# Fitting an antibody to the charged face of a bacterial transcriptional regulator

This site on a bacterial transcriptional regulator mixes small nonpolar patches with glutamates, arginines and glutamines, spread over helices, strands and a short loop. An antibody Fv must cover the patches while replacing the water it strips from their polar neighbors. All structures and binding changes here come from computation, with nothing measured at the bench.

Target: MDTSPSPLPPRGTPRFGAECPSRPILDQIADKWSMMVMAVLEQPTRFNEIKRQLEGVTQRVLTQTLRRLERNGMIRRRVLETSPLGVEYSLTPLGESFRGPFTRLHEWTIEHSDEVLSAQHEYDARSPAQ

Starting Fv: VH: QVKLVESGGGVVQPGRSLRLSCEASGFYVFLYSMHWVRQAPGKGLEWVAVIRELTNNKYYADSVKGRFTISRDNSKNTVFMQMDSLRAEDTAVYYCHRRFDGGEGSIDYWGQGTLVTVSS VL: DIQMTQSPSTLSASVGDRVTITCRASQFISNYLAWYQQKPGKAPKLLIYKASNLFSGVPSRFSGSGSETHFTLTISSLQPDDVATYYCQELYSHPGTFGQGTKVEIK

The two are predicted to dock like this:
Amino acid sequence: MDTSPSPLPPRGTPRFGAECPSRPILDQIADKWSMMVMAVLEQPTRFNEIKRQLEGVTQRVLTQTLRRLERNGMIRRRVLETSPLGVEYSLTPLGESFRGPFTRLHEWTIEHSDEVLSAQHEYDARSPAQ
Amino acid sequence: QVKLVESGGGVVQPGRSLRLSCEASGFYVFLYSMHWVRQAPGKGLEWVAVIRELTNNKYYADSVKGRFTISRDNSKNTVFMQMDSLRAEDTAVYYCHRRFDGGEGSIDYWGQGTLVTVSS
Amino acid sequence: DIQMTQSPSTLSASVGDRVTITCRASQFISNYLAWYQQKPGKAPKLLIYKASNLFSGVPSRFSGSGSETHFTLTISSLQPDDVATYYCQELYSHPGTFGQGTKVEIK
Repeated sequence: MDTSPSPLPPRGTPRFGAECPSRPILDQIADKWSMMVMAVLEQPTRFNEIKRQLEGVTQRVLTQTLRRLERNGMIRRRVLETSPLGVEYSLTPLGESFRGPFTRLHEWTIEHSDEVLSAQHEYDARSPAQ
Repeated sequence: QVKLVESGGGVVQPGRSLRLSCEASGFYVFLYSMHWVRQAPGKGLEWVAVIRELTNNKYYADSVKGRFTISRDNSKNTVFMQMDSLRAEDTAVYYCHRRFDGGEGSIDYWGQGTLVTVSS
Repeated sequence: DIQMTQSPSTLSASVGDRVTITCRASQFISNYLAWYQQKPGKAPKLLIYKASNLFSGVPSRFSGSGSETHFTLTISSLQPDDVATYYCQELYSHPGTFGQGTKVEIK
């Protein structure tokens, strides 16, 4: 946090301003379980309750998803003073801001589902394998 | 344009049932947590129930657990509340509420309410 | 359920006065608190979310503060249009409990 990258750049100084960072970020947060976790976390929620709300998620997958979301600044965790210790998760302001774009993608899929399904059927008809 | 229209209120005797409807337009109810909030005449607001976005997870106030059931029909874009074993203290205006969730462009929207009167 | 206690129950003030309403939670709710305004015969309107954030379109004379269990709604200069009942709501748990309300009057 106190490290300045400013001084120096070597050969043909790498230009980070020209790179689009959005693709690596999408890879980290735009998967099924990440989106579903962020939906559950509309309100602060403990680990076991998140798992209960997300049918089909394994504990391993949920743990990995939560760590990834935390690393990307989308959620925060709070250790509860219980016996045994519990953990509660919540959205950060950054995580909350992602709900809008995610919802808009879902709206698109609802609105265009017939067109997409027609395209699937047309493709399958060109290569029927019975 | 977002709109929520509640219906199904009326006058009923204690022990009877009513079903409330909240028809939404301008958004898909499946994509948002949808709430029922009630207000007895001359009294404050009381949260009643929620059906969570993207799932069928449901939560109820203790005062209505076991008697009220929230549900959703996505093909009609409508949220329902089945109210069984009604009591006089259930008399209230019932609001359907899409609560602000913090997302960019999110809104906070209340229907006009539907009156339920439970009296002998 | 989390209990939300508002005070005062009724408040009478003059136009231009600074008005303060408090809301106390029976347990920790972080900053998960909203304030609503309701006029007679109308549905509530959101004023403040996450304890201190002004909702879009709400006049800047409204502000919110506090965290954990103790919260305040302030109207810096009361206007006639602010005559209403005000409610806090915790957004931390799934009952989402409201306070009992504070009626604000001009006199």

Numbering is sequential along each chain. Each round modifies the running best, initially the starting Fv.

## Round 1: heavy-chain Ser33Tyr

This CDR-H1 substitution is predicted to destabilize the complex severely. Serine hydrogen-bonds to Glu42 in the target's loop, whereas tyrosine lies against that glutamate and bonds to the backbone of target Ala39. The ring probably crowds a spot suited to a small hydroxyl side chain.

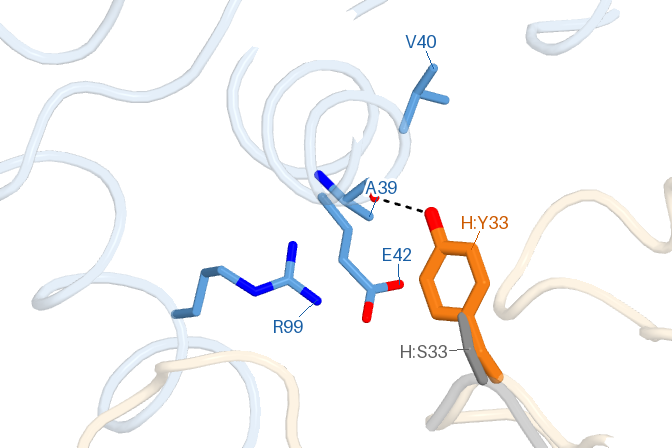
Heavy-chain Ser33Tyr, old side chain gray and new orange, with target Ala39, Val40, Glu42 and Arg99 in blue. In every panel, a dashed line is a polar contact in that particular model; some don't hold up in repeat predictions, and the text doesn't count them.

## Round 2: heavy-chain Leu31Asn + Tyr32Gln + Tyr59Gly + light-chain Tyr32Lys

Predicted binding is far weaker. In the running best, heavy-chain Leu31 and Tyr32 cover the target helix around Thr103, heavy-chain Tyr59 hydrogen-bonds to target Glu49, Arg52 and Gln53, and light-chain Tyr32 rests on target Pro44. The variant cannot be placed reliably, so its contacts are unknown and no substitution can be singled out.

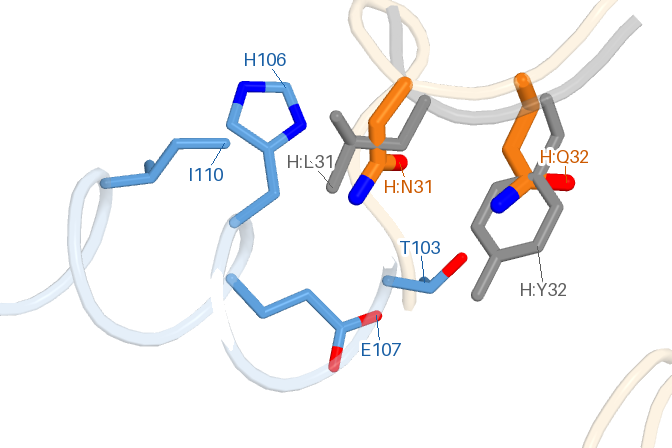
Heavy-chain Leu31Asn + Tyr32Gln beside target Thr103, His106, Glu107 and Ile110.

## Round 3: heavy-chain Leu31Val + Arg99Ser

The pair ranks lower. Valine keeps target Thr103, His106 and Glu107 but falls short of Ile110. In CDR-H3, serine loses arginine's hydrogen bond to target Gln43. Either loss of reach could be responsible.

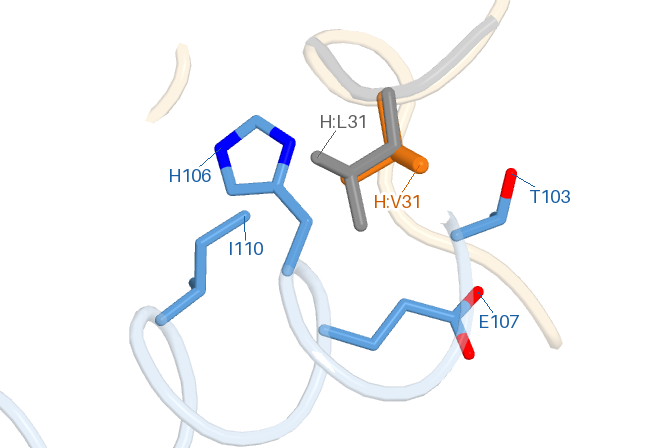
Heavy-chain Leu31Val with target Thr103, His106, Glu107 and Ile110.

## Round 4: heavy-chain Arg52Tyr + Leu54Gly + light-chain Phe28Met + Leu91Pro

Computed binding goes down sharply, and no dependable pose emerges. Tyrosine cannot reproduce the salt bridge from heavy-chain Arg52 to target Glu42, and glycine offers no side chain to target Met36, Phe102 and His106. In the light chain, Phe28 had covered target Arg78, while Leu91's backbone bonded to target Gln43. Any of these changes could contribute.

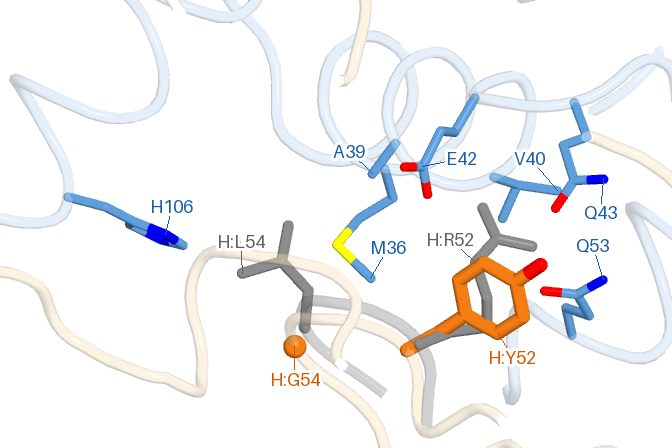
Heavy-chain Arg52Tyr + Leu54Gly, laid onto the earlier design's pose, near target Met36, Ala39, Val40, Glu42 and His106.

## Round 5: heavy-chain Glu104Asp + light-chain Ser93Leu

Predicted binding is essentially unchanged, and the starting Fv stays. Heavy-chain Glu104 only grazes target Gly100, and aspartate makes no persistent contact. Light-chain position 93 bonds to target Gln43 through its backbone, which leucine does equally.

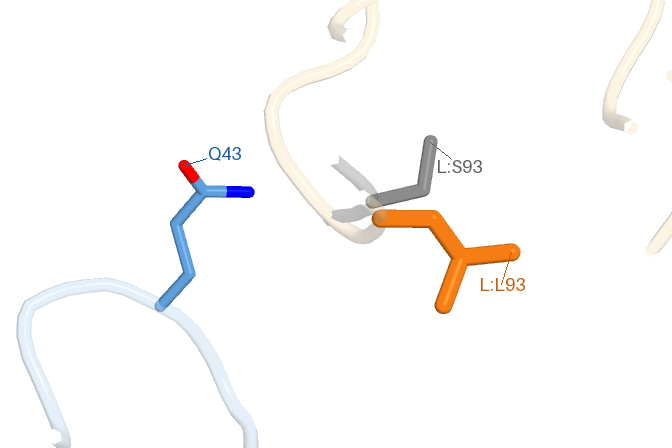
Light-chain Ser93Leu beside target Gln43.

## Round 6: heavy-chain Arg52Lys

This variant is a better predicted binder and becomes the running best. Lysine retains the salt bridge to target Glu42 and exchanges arginine's hydrogen bonds with the target's Ala39 and Val40 backbone for one with Gln43. The compact ammonium group may fit this loop more comfortably than a broad guanidinium.

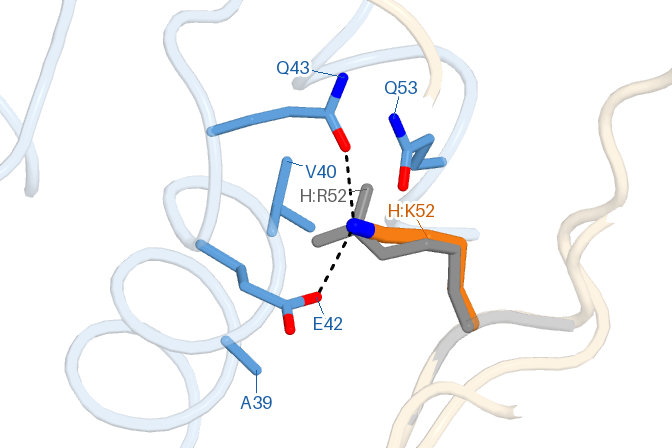
Heavy-chain Arg52Lys with target Ala39, Val40, Glu42, Gln43 and Gln53.

## Round 7: heavy-chain Tyr59Asn + light-chain Tyr92Gln

The variant is a poorer predicted binder. Heavy-chain Asn59 only brushes target Glu49 and Arg52, giving up tyrosine's hydrogen bonds. Light-chain Gln92 still bonds to target Glu88 but loses Arg78 and the ring contact with Pro44. The amides seem unable to match tyrosine's combination of reach and surface, though their separate costs are unknown.

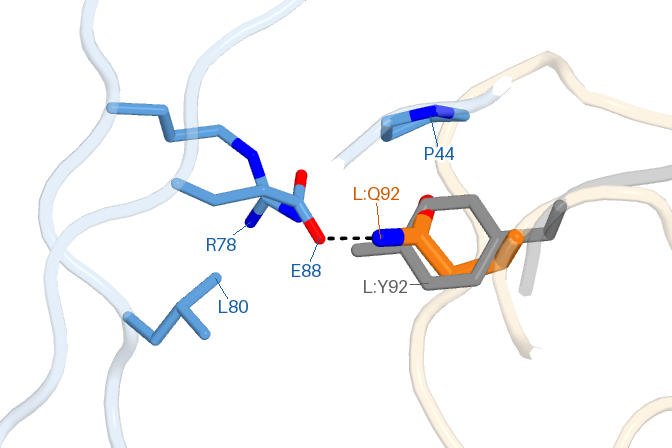
Light-chain Tyr92Gln with target Pro44, Arg78, Leu80 and Glu88.

## Round 8: heavy-chain Glu53Arg + Asn57Thr

These CDR-H2 substitutions are predicted to stabilize the complex and are carried forward. Heavy-chain Glu53 paired with target Arg99 but sat close to the like charge of target Glu42. Arginine lies along both and hydrogen-bonds to target Thr103, although it now has a positive neighbor in Arg99. Heavy-chain Thr57 touches target Gln53 without asparagine's hydrogen bonds. Relieving the repulsion with Glu42 may help, but neither substitution is tested alone.

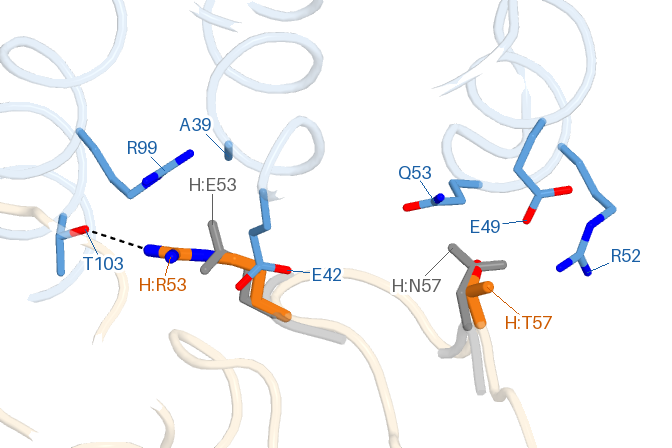
Heavy-chain Glu53Arg + Asn57Thr with target Glu42, Gln53, Arg99 and Thr103.

## Round 9: heavy-chain Asp101Ser + Glu104Pro + light-chain Asn31Asp + His94Asn

Computed binding holds about level, and the set is not adopted. Heavy-chain Ser101 preserves the backbone bond to target Arg99, and light-chain Asn94 preserves the hydrogen bond to target Gln43. Light-chain position 31 has no lasting contact either way. Heavy-chain Pro104 forfeits a salt bridge to target Arg104 at no evident net cost.

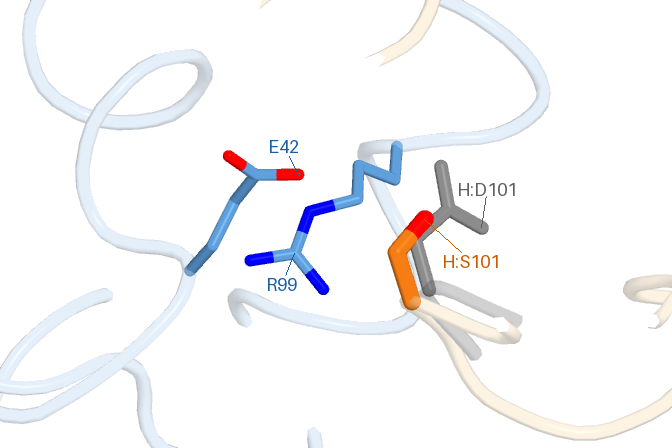
Heavy-chain Asp101Ser beside target Glu42 and Arg99.

## Round 10: heavy-chain Tyr28Phe + Arg53Gly + light-chain Phe28Lys + His94Gln

Predicted binding is weaker. Heavy-chain Phe28 covers target Glu107, Ile110 and Glu111 just as tyrosine did, so the trouble probably lies elsewhere. Heavy-chain Gly53 abandons arginine's contacts, light-chain Lys28 leaves target Arg78, and light-chain Gln94 loses the hydrogen bond to target Gln43.

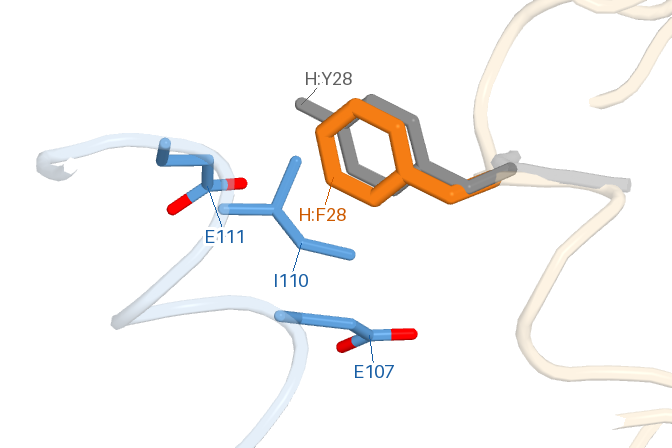
Heavy-chain Tyr28Phe against target Glu107, Ile110 and Glu111.

## Round 11: heavy-chain Leu31Gln + Leu54Phe + Asp101Gly + light-chain His94Asn

The combination ranks higher and becomes the running best. Heavy-chain Gln31 trades leucine's contacts with target Glu107 and Ile110 for hydrogen bonds to His106 and the Thr103 backbone. Heavy-chain Phe54 keeps target Phe102 and His106, and meets Ala39 in place of Met36. Heavy-chain Gly101 retains its backbone bond to target Arg99 and Gly102 gains one, perhaps because the loop bends more freely. Light-chain Asn94 still bonds to target Gln43. The gain belongs to the set as a whole.

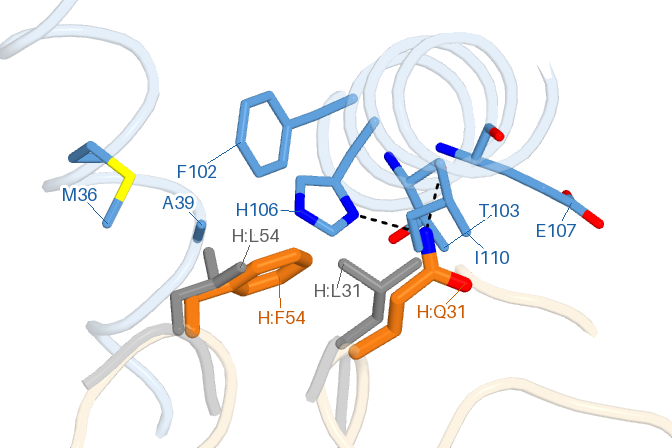
Heavy-chain Leu31Gln + Leu54Phe with target Met36, Ala39, Phe102, Thr103 and His106.

## Round 12: heavy-chain Gln31Lys + Tyr32Thr

Computed binding goes down steeply. Heavy-chain Lys31 forms a salt bridge with target Glu107 but gives up the bonds to Thr103 and His106, and Thr32 loses tyrosine's faint touch on Thr103. Heavy-chain Tyr28 also comes away from target Glu107 and Ile110. The new charge pair apparently cannot compensate for a looser CDR-H1.

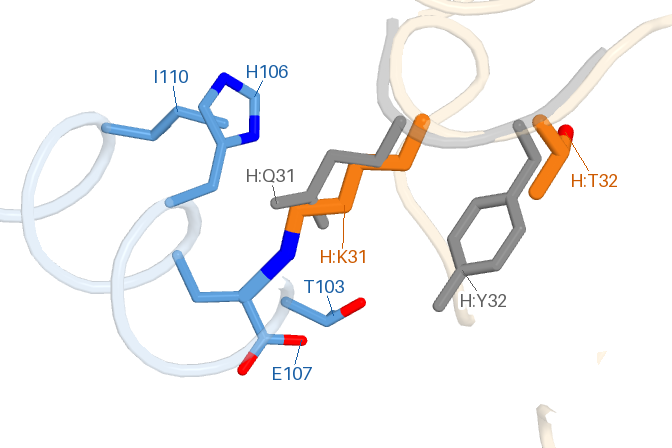
Heavy-chain Gln31Lys + Tyr32Thr with target Thr103, His106, Glu107 and Ile110.

## Round 13: heavy-chain Thr55Ile + Gly103His

This is a much poorer predicted binder. Both positions had only marginal contact. Now heavy-chain Ile55 leans on target Gln53 and His103 hydrogen-bonds to target Glu96. However, heavy-chain Gly101 and Gly102 lose their backbone bonds to target Arg99, and heavy-chain Arg53 lets go of target Thr103. The added bulk may displace the loops.

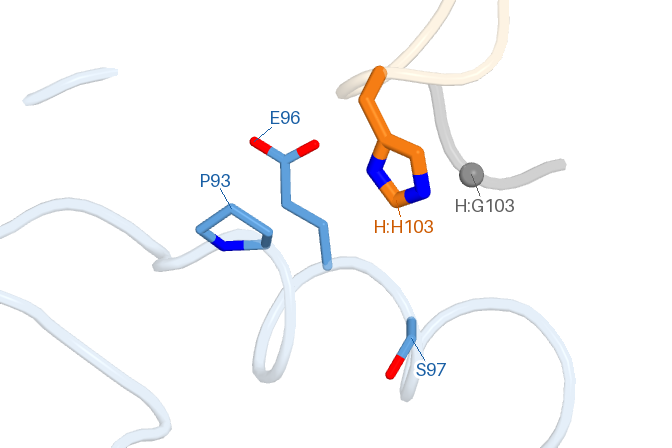
Heavy-chain Gly103His, with the old binder laid onto the new pose, near target Pro93, Glu96 and Ser97.

## Round 14: heavy-chain Phe30Tyr + Gln31Leu + Phe54Ile + light-chain Ser93Thr

The set is predicted to destabilize the complex. In the heavy chain, Tyr30 slackens its contact with target His106, Leu31 regains Ile110 but cannot form glutamine's hydrogen bonds, and Ile54 meets target Met36 and Phe102 while leaving Ala39 and His106. Light-chain Thr93 adds a backbone bond to target Gln43. A poorer fit around target His106 is a plausible shared cause.

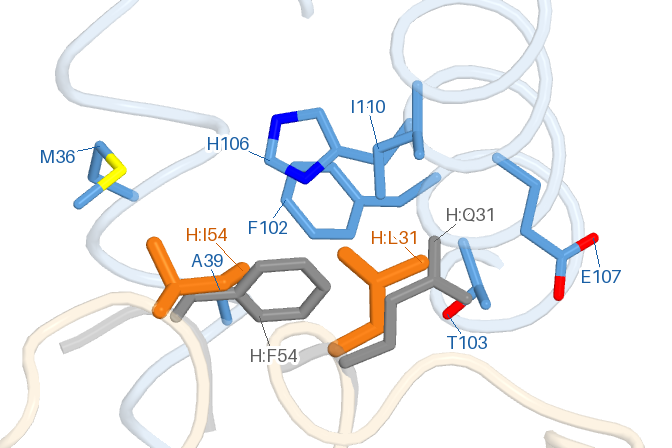
Heavy-chain Gln31Leu + Phe54Ile with target Met36, Phe102, Thr103, His106 and Ile110.

## Round 15: heavy-chain Gly101Asn + Gly103Asp

The variant ranks about the same and is not kept. Heavy-chain Asn101 adds hydrogen bonds to target Glu42 and Arg99, while Asp103 finds no steady partner. Heavy-chain Gly102 loses its bond to target Arg99, and heavy-chain Glu104 its bond to target Thr103, so gains and losses may cancel.

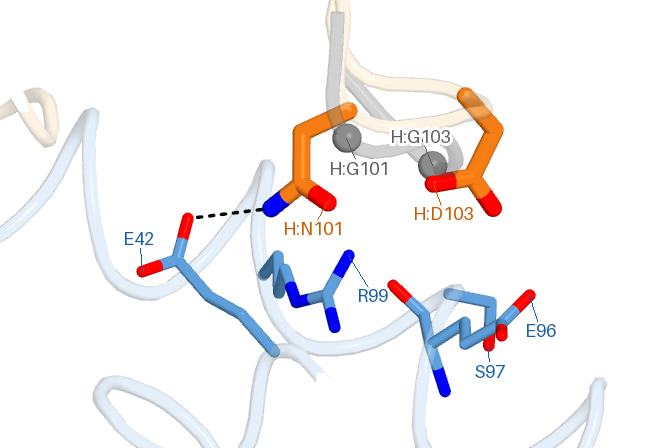
Heavy-chain Gly101Asn + Gly103Asp with target Glu42, Glu96, Ser97 and Arg99.

## The final design and what the target asks for

The round 11 design is the overall best, ranking far higher than the start, with a confidently predicted interface. It carries heavy-chain Leu31Gln + Arg52Lys + Glu53Arg + Leu54Phe + Asn57Thr + Asp101Gly + light-chain His94Asn.

Final Fv: VH: QVKLVESGGGVVQPGRSLRLSCEASGFYVFQYSMHWVRQAPGKGLEWVAVIKRFTNTKYYADSVKGRFTISRDNSKNTVFMQMDSLRAEDTAVYYCHRRFGGGEGSIDYWGQGTLVTVSS VL: DIQMTQSPSTLSASVGDRVTITCRASQFISNYLAWYQQKPGKAPKLLIYKASNLFSGVPSRFSGSGSETHFTLTISSLQPDDVATYYCQELYSNPGTFGQGTKVEIK

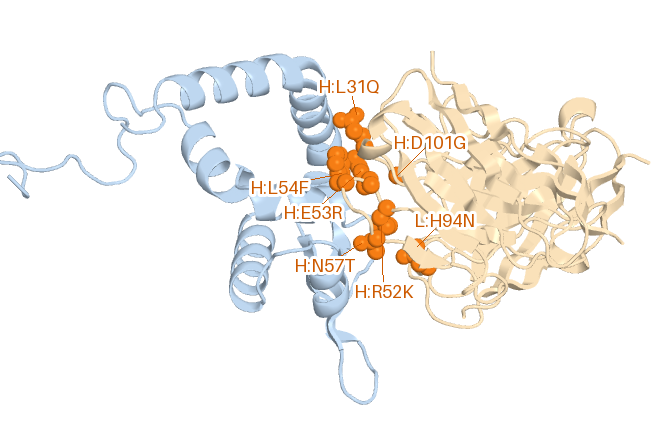
The final complex, target pale blue and binder pale orange, with side chains that differ from the start as orange spheres.

Around target Glu42 and Gln43, the predictions favor a small serine at heavy-chain 33 and lysine at heavy-chain 52, the only preferences tested singly. Arginine at heavy-chain 53 and asparagine or histidine at light-chain 94 also suit this loop.

Along the target helix from Phe102 to Ile110, they favor aromatic rings at heavy-chain 28, 30 and 54, with a hydrogen-bonding glutamine at 31. Tyrosines at heavy-chain 59 and light-chain 92 reach the polar clusters around target Glu49 and Glu88, and light-chain Phe28 covers target Arg78. CDR-H3 holds target Arg99 largely through its backbone, with glycine, serine, aspartate and asparagine all appearing workable at heavy-chain 101.

The predictions argue against a ring at heavy-chain 33 and, less directly, against bulk at heavy-chain 55 and 103, shortening the contact tyrosines, or gaining a salt bridge at the expense of the fit around target Thr103 and His106.